Mutational analysis of a minibinder against a bacterial peroxidase

The target was a bacterial peroxidase with the sequence: MVSALQADYRTAPITEPERVMLDYVAQLTCDATRITPQDHARLHEVGFDDQAILQITLIASWFNYINRVADALGVGRD

The starting minibinder had the sequence: SEIYEAFERIVEEAKSRSEAISKLADKAREIFLNALLKIAREGSPEALEEAFRTAREALEAFHNAIIEVLNQ

Computed backbone of the complex, before any changes:
């Protein structure tokens, strides 16, 4: 979970769509094999259509991609 | 004394590259988070397109900058 988001939560409450989206991103980061049709239904319920879900999934995957690249290339240099 | 000085330069050079990679990753992560928040907050087709374009450009910039660091 990103620490900048936690700071935003403490100074201003996040909306329900933001929370549902971040819960999805957190699950995708932790274990993508646990994503179910109910997770997508919840995203639809708060207003995300299929295109938004796809784009959220891709951006979250890129987030995890750069984490893996940075960890792999940075750890061997310490 | 020369051996210790050479060793310290080697250690410092390795730390400098690791810090550069970490800073590039921090920048990309911030852009990706802001793109995700824009999608959730605005929800319009225009906001989706802008957020995705910005994230894709940040990914490409990350790759180019990493390559540049590793070629030094």
């Amino acid at each position: 979970m990103v620490s900048a988001l936690q700071a935003d939560y403490r100074t201003a409450p996040i909306t329900e769509p933001e929370r549902v989206m971040l819960d999805y991103v957190a699950q995708l980061t932790c274990d993508a094999t646990r994503i179910t049709p109910q997770d997508h239904a919840r995203l639809h319920e708060v207003g995300f259509d299929d295109q938004a879900i796809l784009q959220i999934t891709l951006i979250a995957s890129w987030f995890n991609y750069i984490n893996r690249v940075a960890d792999a290339l940075g750890v061997g240099r310490d | 004394s020369e051996i210790y000085e050479a060793f310290e330069r080697i250690v410092e050079e390795a730390k400098s590259r690791s810090e550069a990679i970490s800073k590039l990753a921090d920048k990309a992560r911030e852009i990706f988070l802001n793109a995700l928040l824009k999608i959730a907050r605005e929800g319009s087709p225009e906001a989706l397109e802008e957020a995705f374009r910005t994230a894709r450009e940040a990914l490409e910039a990350f790759h180019n900058a990493i390559i540049e660091v590793l070629n030094q």

All structures and binding outcomes described here were predicted computationally rather than measured.

The first mutant changed binder residues Leu36 to Ile, Ala55 to Glu and Leu70 to Ile. On the target, Leu36 had contacted Met21, Ile56 and Ile59, Ala55 had rested against Ile59 and Trp62, and Leu70 had grazed Leu73. Interaction was predicted to be strongly disfavoured, and the starting design remained the current lead. No reliable complex emerged. A charge among hydrophobic residues was a plausible cause, although no mutation was isolated.

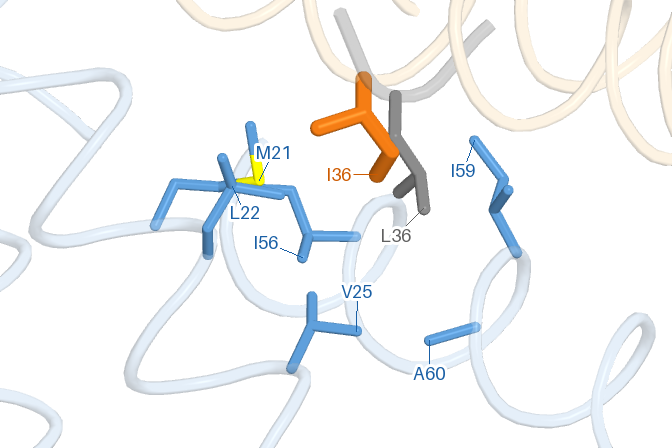
Leu36 to Ile, with the old side chain gray, the new one orange and target residues including Met21, Ile56 and Ile59 blue. Throughout, dashed lines are the polar contacts of just the one model drawn; the text follows the consensus of the predictions, so the two can differ.

Leu36 to Lys alone replaced the same contact with target Met21, Ile56 and Ile59. In terms of predicted binding, this mutant was severely impaired and was discarded. It could not be placed with confidence, probably because this nonpolar patch could not compensate for burying a charge.

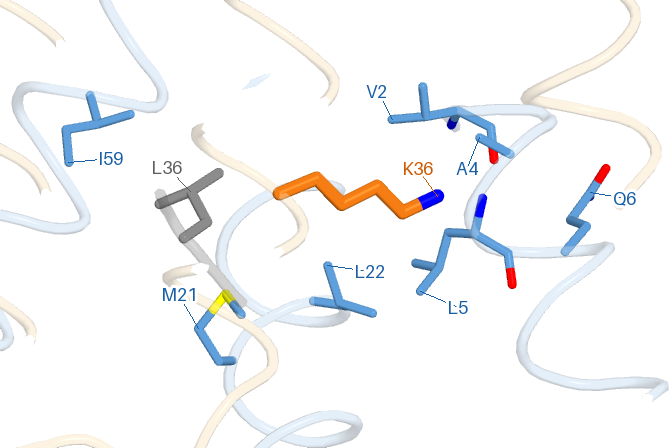
Leu36 to Lys, overlaid on the earlier pose, with target residues including Leu5, Met21 and Ile59.

Phe52 to Trp enlarged a ring lying against target Gln55, Leu58, Ile59 and Trp62. In the current lead, it seemed inconsequential for computed binding and was not retained. Tryptophan met the same residues, suggesting that either aromatic ring covered this surface adequately.

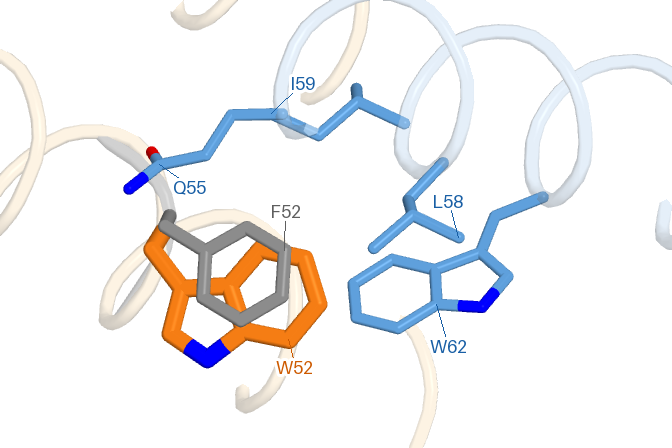
Phe52 to Trp beside target Gln55, Leu58, Ile59 and Trp62.

The next mutant combined Arg29 to Gln, Ile39 to Val and His63 to Trp. Arg29 had contacted target Phe63 and Ile66 and hydrogen-bonded to Asn67, Ile39 had met target Phe48 and Ile56, and His63 had hydrogen-bonded to target Tyr65. Introducing these mutations sharply lowered predicted affinity, and they were dropped. Without a dependable model of the complex, the cause remained unclear.

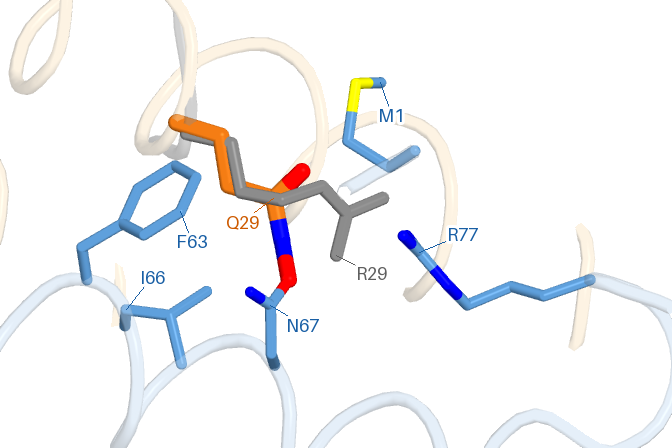
Arg29 to Gln near target Phe63, Ile66 and Asn67.

Phe32 to Met was paired with Leu37 to Met. Phe32 had lain against target Ile59, Trp62, Phe63 and Ile66, whereas Leu37 had scarcely reached target Glu18 and Met21. With both methionines, the binder's engagement was expected to be enhanced, and this became the current lead. Met32 kept the ring's partners, Met37 settled against target Glu18 and Leu22, and binder Ser18, Ala28 and Ala40 gained contacts. Flexible nonpolar chains may have fitted better, though neither mutation could be credited alone.

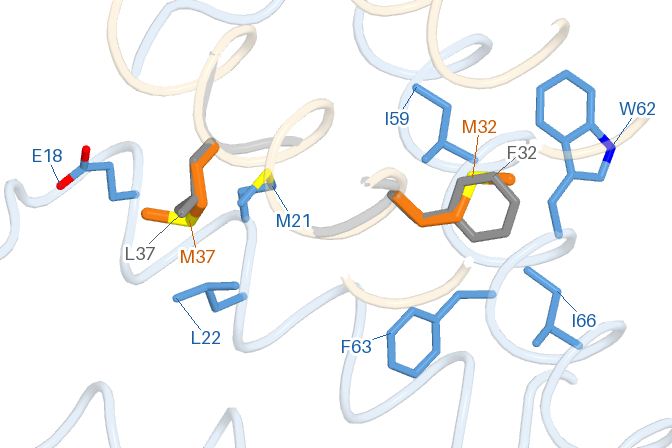
Phe32 to Met and Leu37 to Met, with target residues including Glu18, Leu22, Trp62 and Phe63.

Leu36 to Met, Phe62 to Val and His63 to Trp followed. Leu36 had occupied its hydrophobic patch, Phe62 had covered target Tyr65, Ile66 and Val69, and His63 had brushed Tyr65. Modelled interaction was heavily disfavoured, and the mutant was set aside. Met36 additionally reached target Val25 and Ala60, and Trp63 took over the partners of Phe62, but Val62 made little contact and the binder shifted. The added packing apparently did not offset this rearrangement.

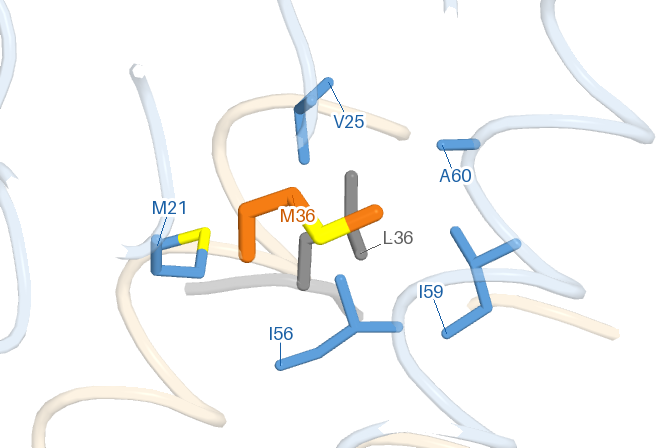
Leu36 to Met among target Met21, Val25, Ile56, Ile59 and Ala60.

Arg29 to Asn and Ala40 to Val altered, respectively, contacts with target Phe63, Ile66 and Asn67 and with target Glu18, Met21 and Phe48. Predicted binding was greatly impaired, and neither was kept. Asn29 preserved the contacts and hydrogen bond, and Val40 added target Pro17, but binder Met32 and Met37 lost target Phe63 and Leu22, respectively. Branched valine may have hindered close helix packing, although the contacts hardly explained so large a loss.

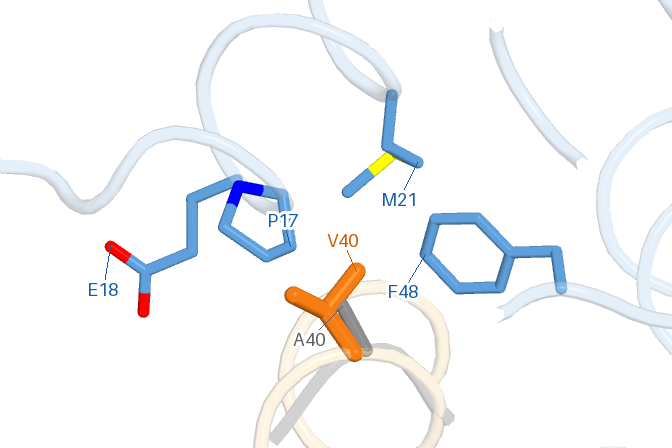
Ala40 to Val beside target Pro17, Glu18, Met21 and Phe48.

Another mutant carried Ile39 to Phe, Ala40 to Ile and Ile66 to Leu. Ile39 and Ala40 had both adjoined target Phe48, while binder Ile66 had skimmed target Leu73. Placed in the current lead, the set seemed highly unfavourable to predicted binding and was rejected. The binder moved, Phe39 made only glancing contact, and Leu36 lost target Met21 and Ile56. Extra bulk probably prised this helix from its seat.

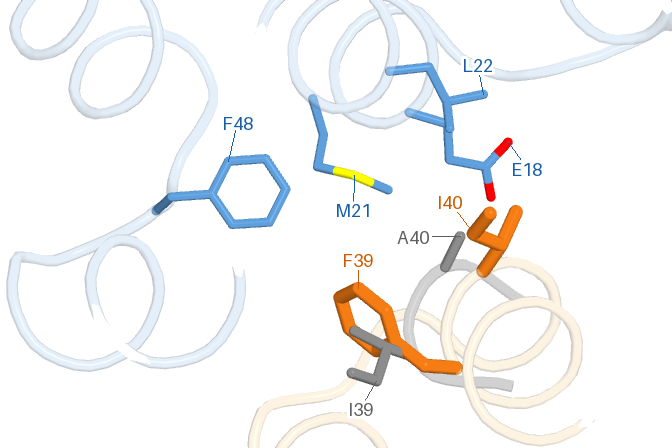
Ala40 to Ile and Ile39 to Phe near target Glu18, Met21, Leu22 and Phe48, with the old binder overlaid on the new pose.

Leu48 to Arg replaced a side chain touching target Gln51, Ala52 and Gln55. Introducing it raised predicted affinity, and the mutant became the current lead. Arg48 retained Ala52 and hydrogen-bonded to the backbone of target Gly47, while binder Glu49 gained a hydrogen bond to Gln55. Polar groups seemingly suited this glutamine-bearing edge, outweighing packing lost by binder Ser18, Ile21 and Ala28.

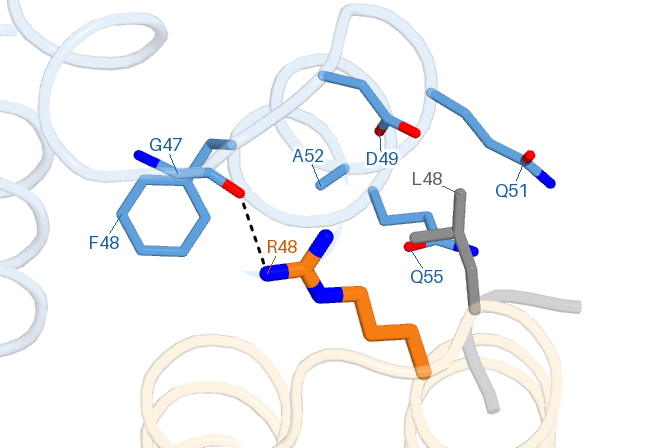
Leu48 to Arg near target Gly47, Gln51, Ala52 and Gln55.

Ser18 to Arg, Glu49 to Asp and Leu70 to Ala came next. Ser18 had hydrogen-bonded to the backbone of target Gly76, and Glu49 to target Gln55, whereas Leu70 had no consistent partner. With these mutations, engagement was expected to be enhanced, and all entered the current lead. Asp49 bonded to both target Gln51 and Gln55, Arg18 made marginal contact, and binder Ala70 had no stable partner. The shorter carboxylate may have helped, but packing also changed elsewhere and its effect was not isolated.

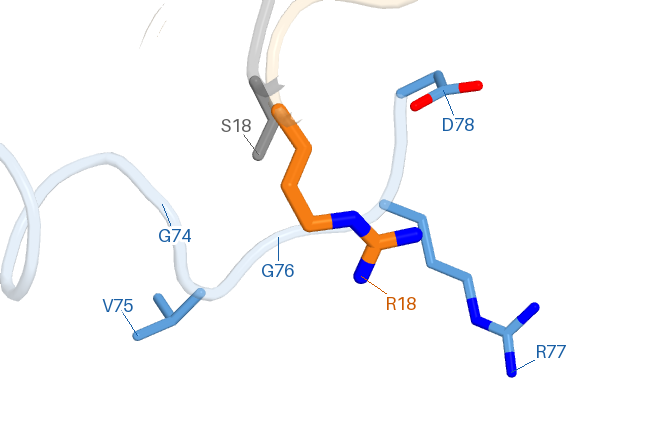
Ser18 to Arg beside target residues Gly74 through Asp78.

Leu59 to Glu put a charge where leucine had met target Trp62 and Tyr65. Predicted interaction was essentially unaffected, and leucine was retained. Glutamate touched both rings, perhaps packing through its methylene groups while its carboxylate stayed solvated.

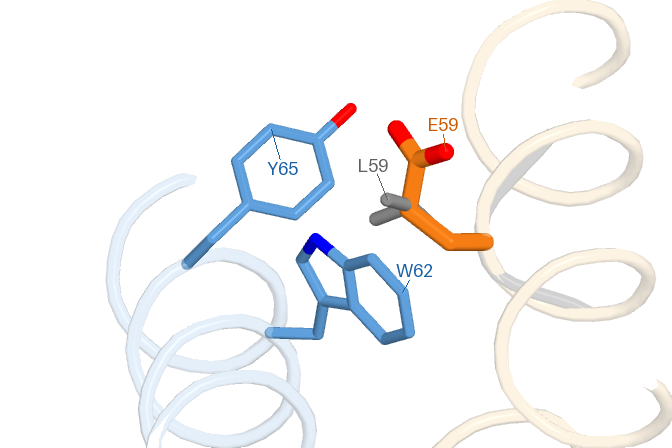
Leu59 to Glu against target Trp62 and Tyr65.

Leu33 to Ile accompanied Arg48 to Ser. Leu33 had touched target Leu5, and Arg48 had engaged target Gly47 and Ala52. Computed binding was about unchanged, and the current lead stood. Ile33 met target Phe63 instead, Ser48 only grazed target Gln55, and binder Ile39 regained target Phe48. The arginine's backbone hydrogen bond thus appeared dispensable in this combination.

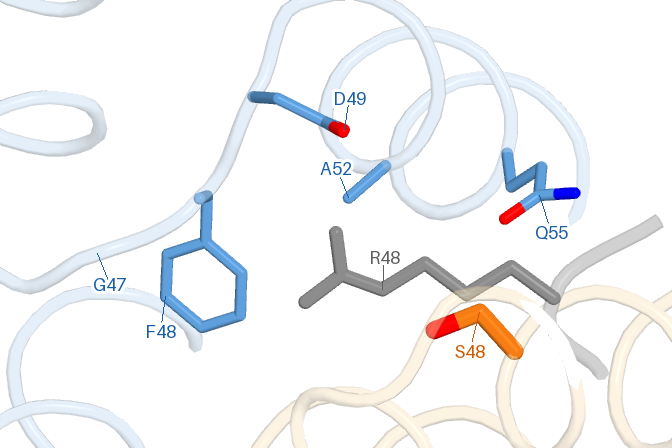
Arg48 to Ser near target Gly47, Ala52 and Gln55.

Ile21 to Val, Ala25 to Met and Arg48 to Leu were then combined. Ile21 had contacted target Ala70 and Leu73, Ala25 had lightly touched target Ile66 and Ala70, and Arg48 had bonded to target Gly47. In the current lead, these seemed very unfavourable to modelled binding and were abandoned. Val21 moved to target Val75 and Met25 met target Ala70. Leu48 recovered its original packing, but binder Asp49 lost its glutamine hydrogen bonds, which plausibly contributed.

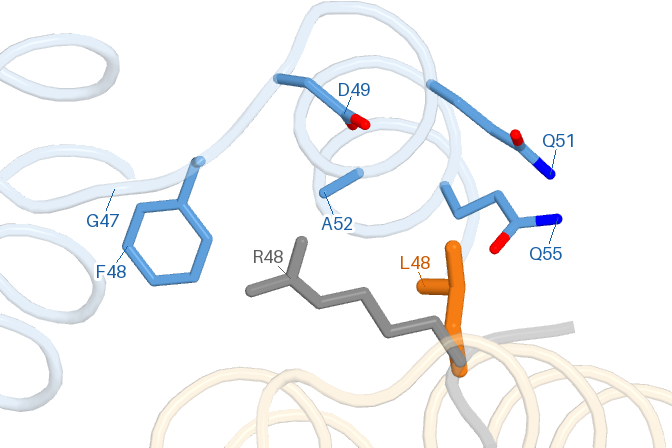
Arg48 to Leu near target Gly47, Gln51, Ala52 and Gln55.

Ala40 to Trp and Leu59 to Tyr enlarged residues facing target Glu18, Met21 and Phe48, and target Trp62 and Tyr65, respectively. Introducing the pair lowered predicted affinity, and it was not adopted. Both rings kept those partners, but binder Met37 and Arg41 lost Glu18, breaking the Arg41 salt bridge. Crowding by tryptophan was a likely explanation.

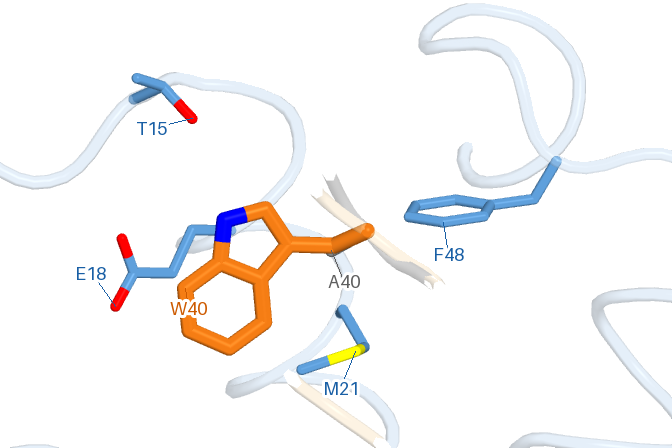
Ala40 to Trp beside target Thr15, Glu18, Met21 and Phe48.

A further mutant comprised Arg18 to Glu, Met32 to Ser and Arg48 to Leu. Arg18 had brushed target Gly74, Gly76 and Asp78, Met32 had lain against target Ile59, Trp62 and Ile66, and Arg48 had engaged target Gly47 and Ala52. Interaction was predicted to be disfavoured, leaving the current lead in place. Glu18 and Ser32 made only faint contact, and Leu48 again coincided with loss of the binder's Asp49 hydrogen bonds. Both lost packing and lost polar contacts could have mattered.

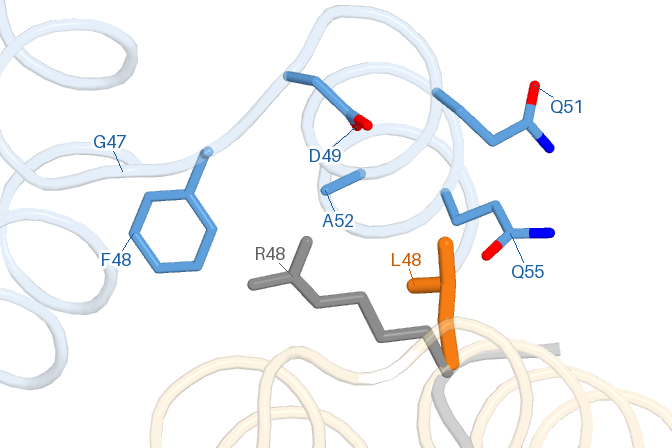
Arg48 to Leu with target residues including Gly47, Gln51 and Gln55.

Ala25 to Leu extended a residue that had only just reached target Ile66 and Ala70. With this mutation, engagement was expected to be preserved, and the current lead was kept. Leu25 packed against target Ile66, Asn67 and Ala70, but binder Ala28 and Phe62 lost target Ile66 and Tyr65, respectively, perhaps cancelling the gain.

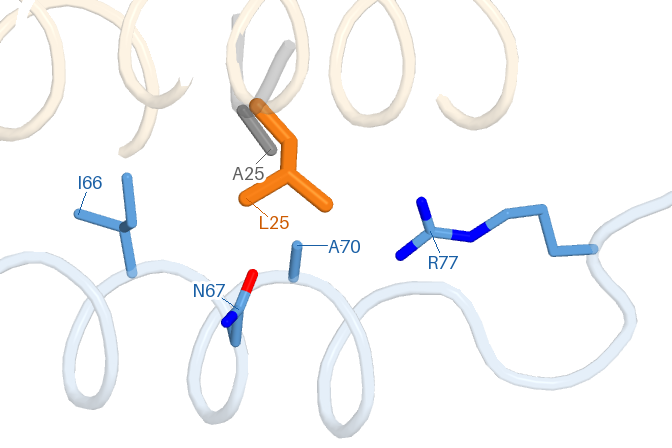
Ala25 to Leu near target Ile66, Asn67 and Ala70.

The best design, predicted to bind far better than the starting one, carried Ser18 to Arg, Phe32 to Met, Leu37 to Met, Leu48 to Arg, Glu49 to Asp and Leu70 to Ala. Its sequence was: SEIYEAFERIVEEAKSRREAISKLADKAREIMLNALMKIAREGSPEARDEAFRTAREALEAFHNAIIEVANQ

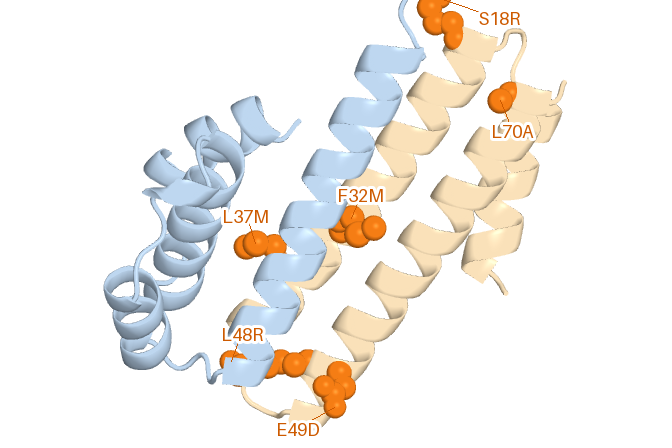
The final complex, with the target pale blue, the binder pale orange and the mutated side chains as orange spheres.

Overall, the predictions favoured a hydrophobic core in which binder Met32, Leu36, Phe52, Ala55 and Phe62 covered target Met21, Ile56, Ile59, Trp62 and Ile66, with Met37 alongside. Position 52 also accepted tryptophan, and position 59 tolerated glutamate. Around this core, the preferred designs kept binder Arg29 bonded to target Asn67 and binder Arg41 paired with target Glu18, and presented polar residues at positions 48 and 49 to the edge bearing target Gln51 and Gln55. The clearest feature to avoid was lysine at position 36. Combined mutations also argued, less directly, against enlarging Ala40, shortening residues 29, 32 or 62, placing a charge at position 55, and restoring leucine at position 48.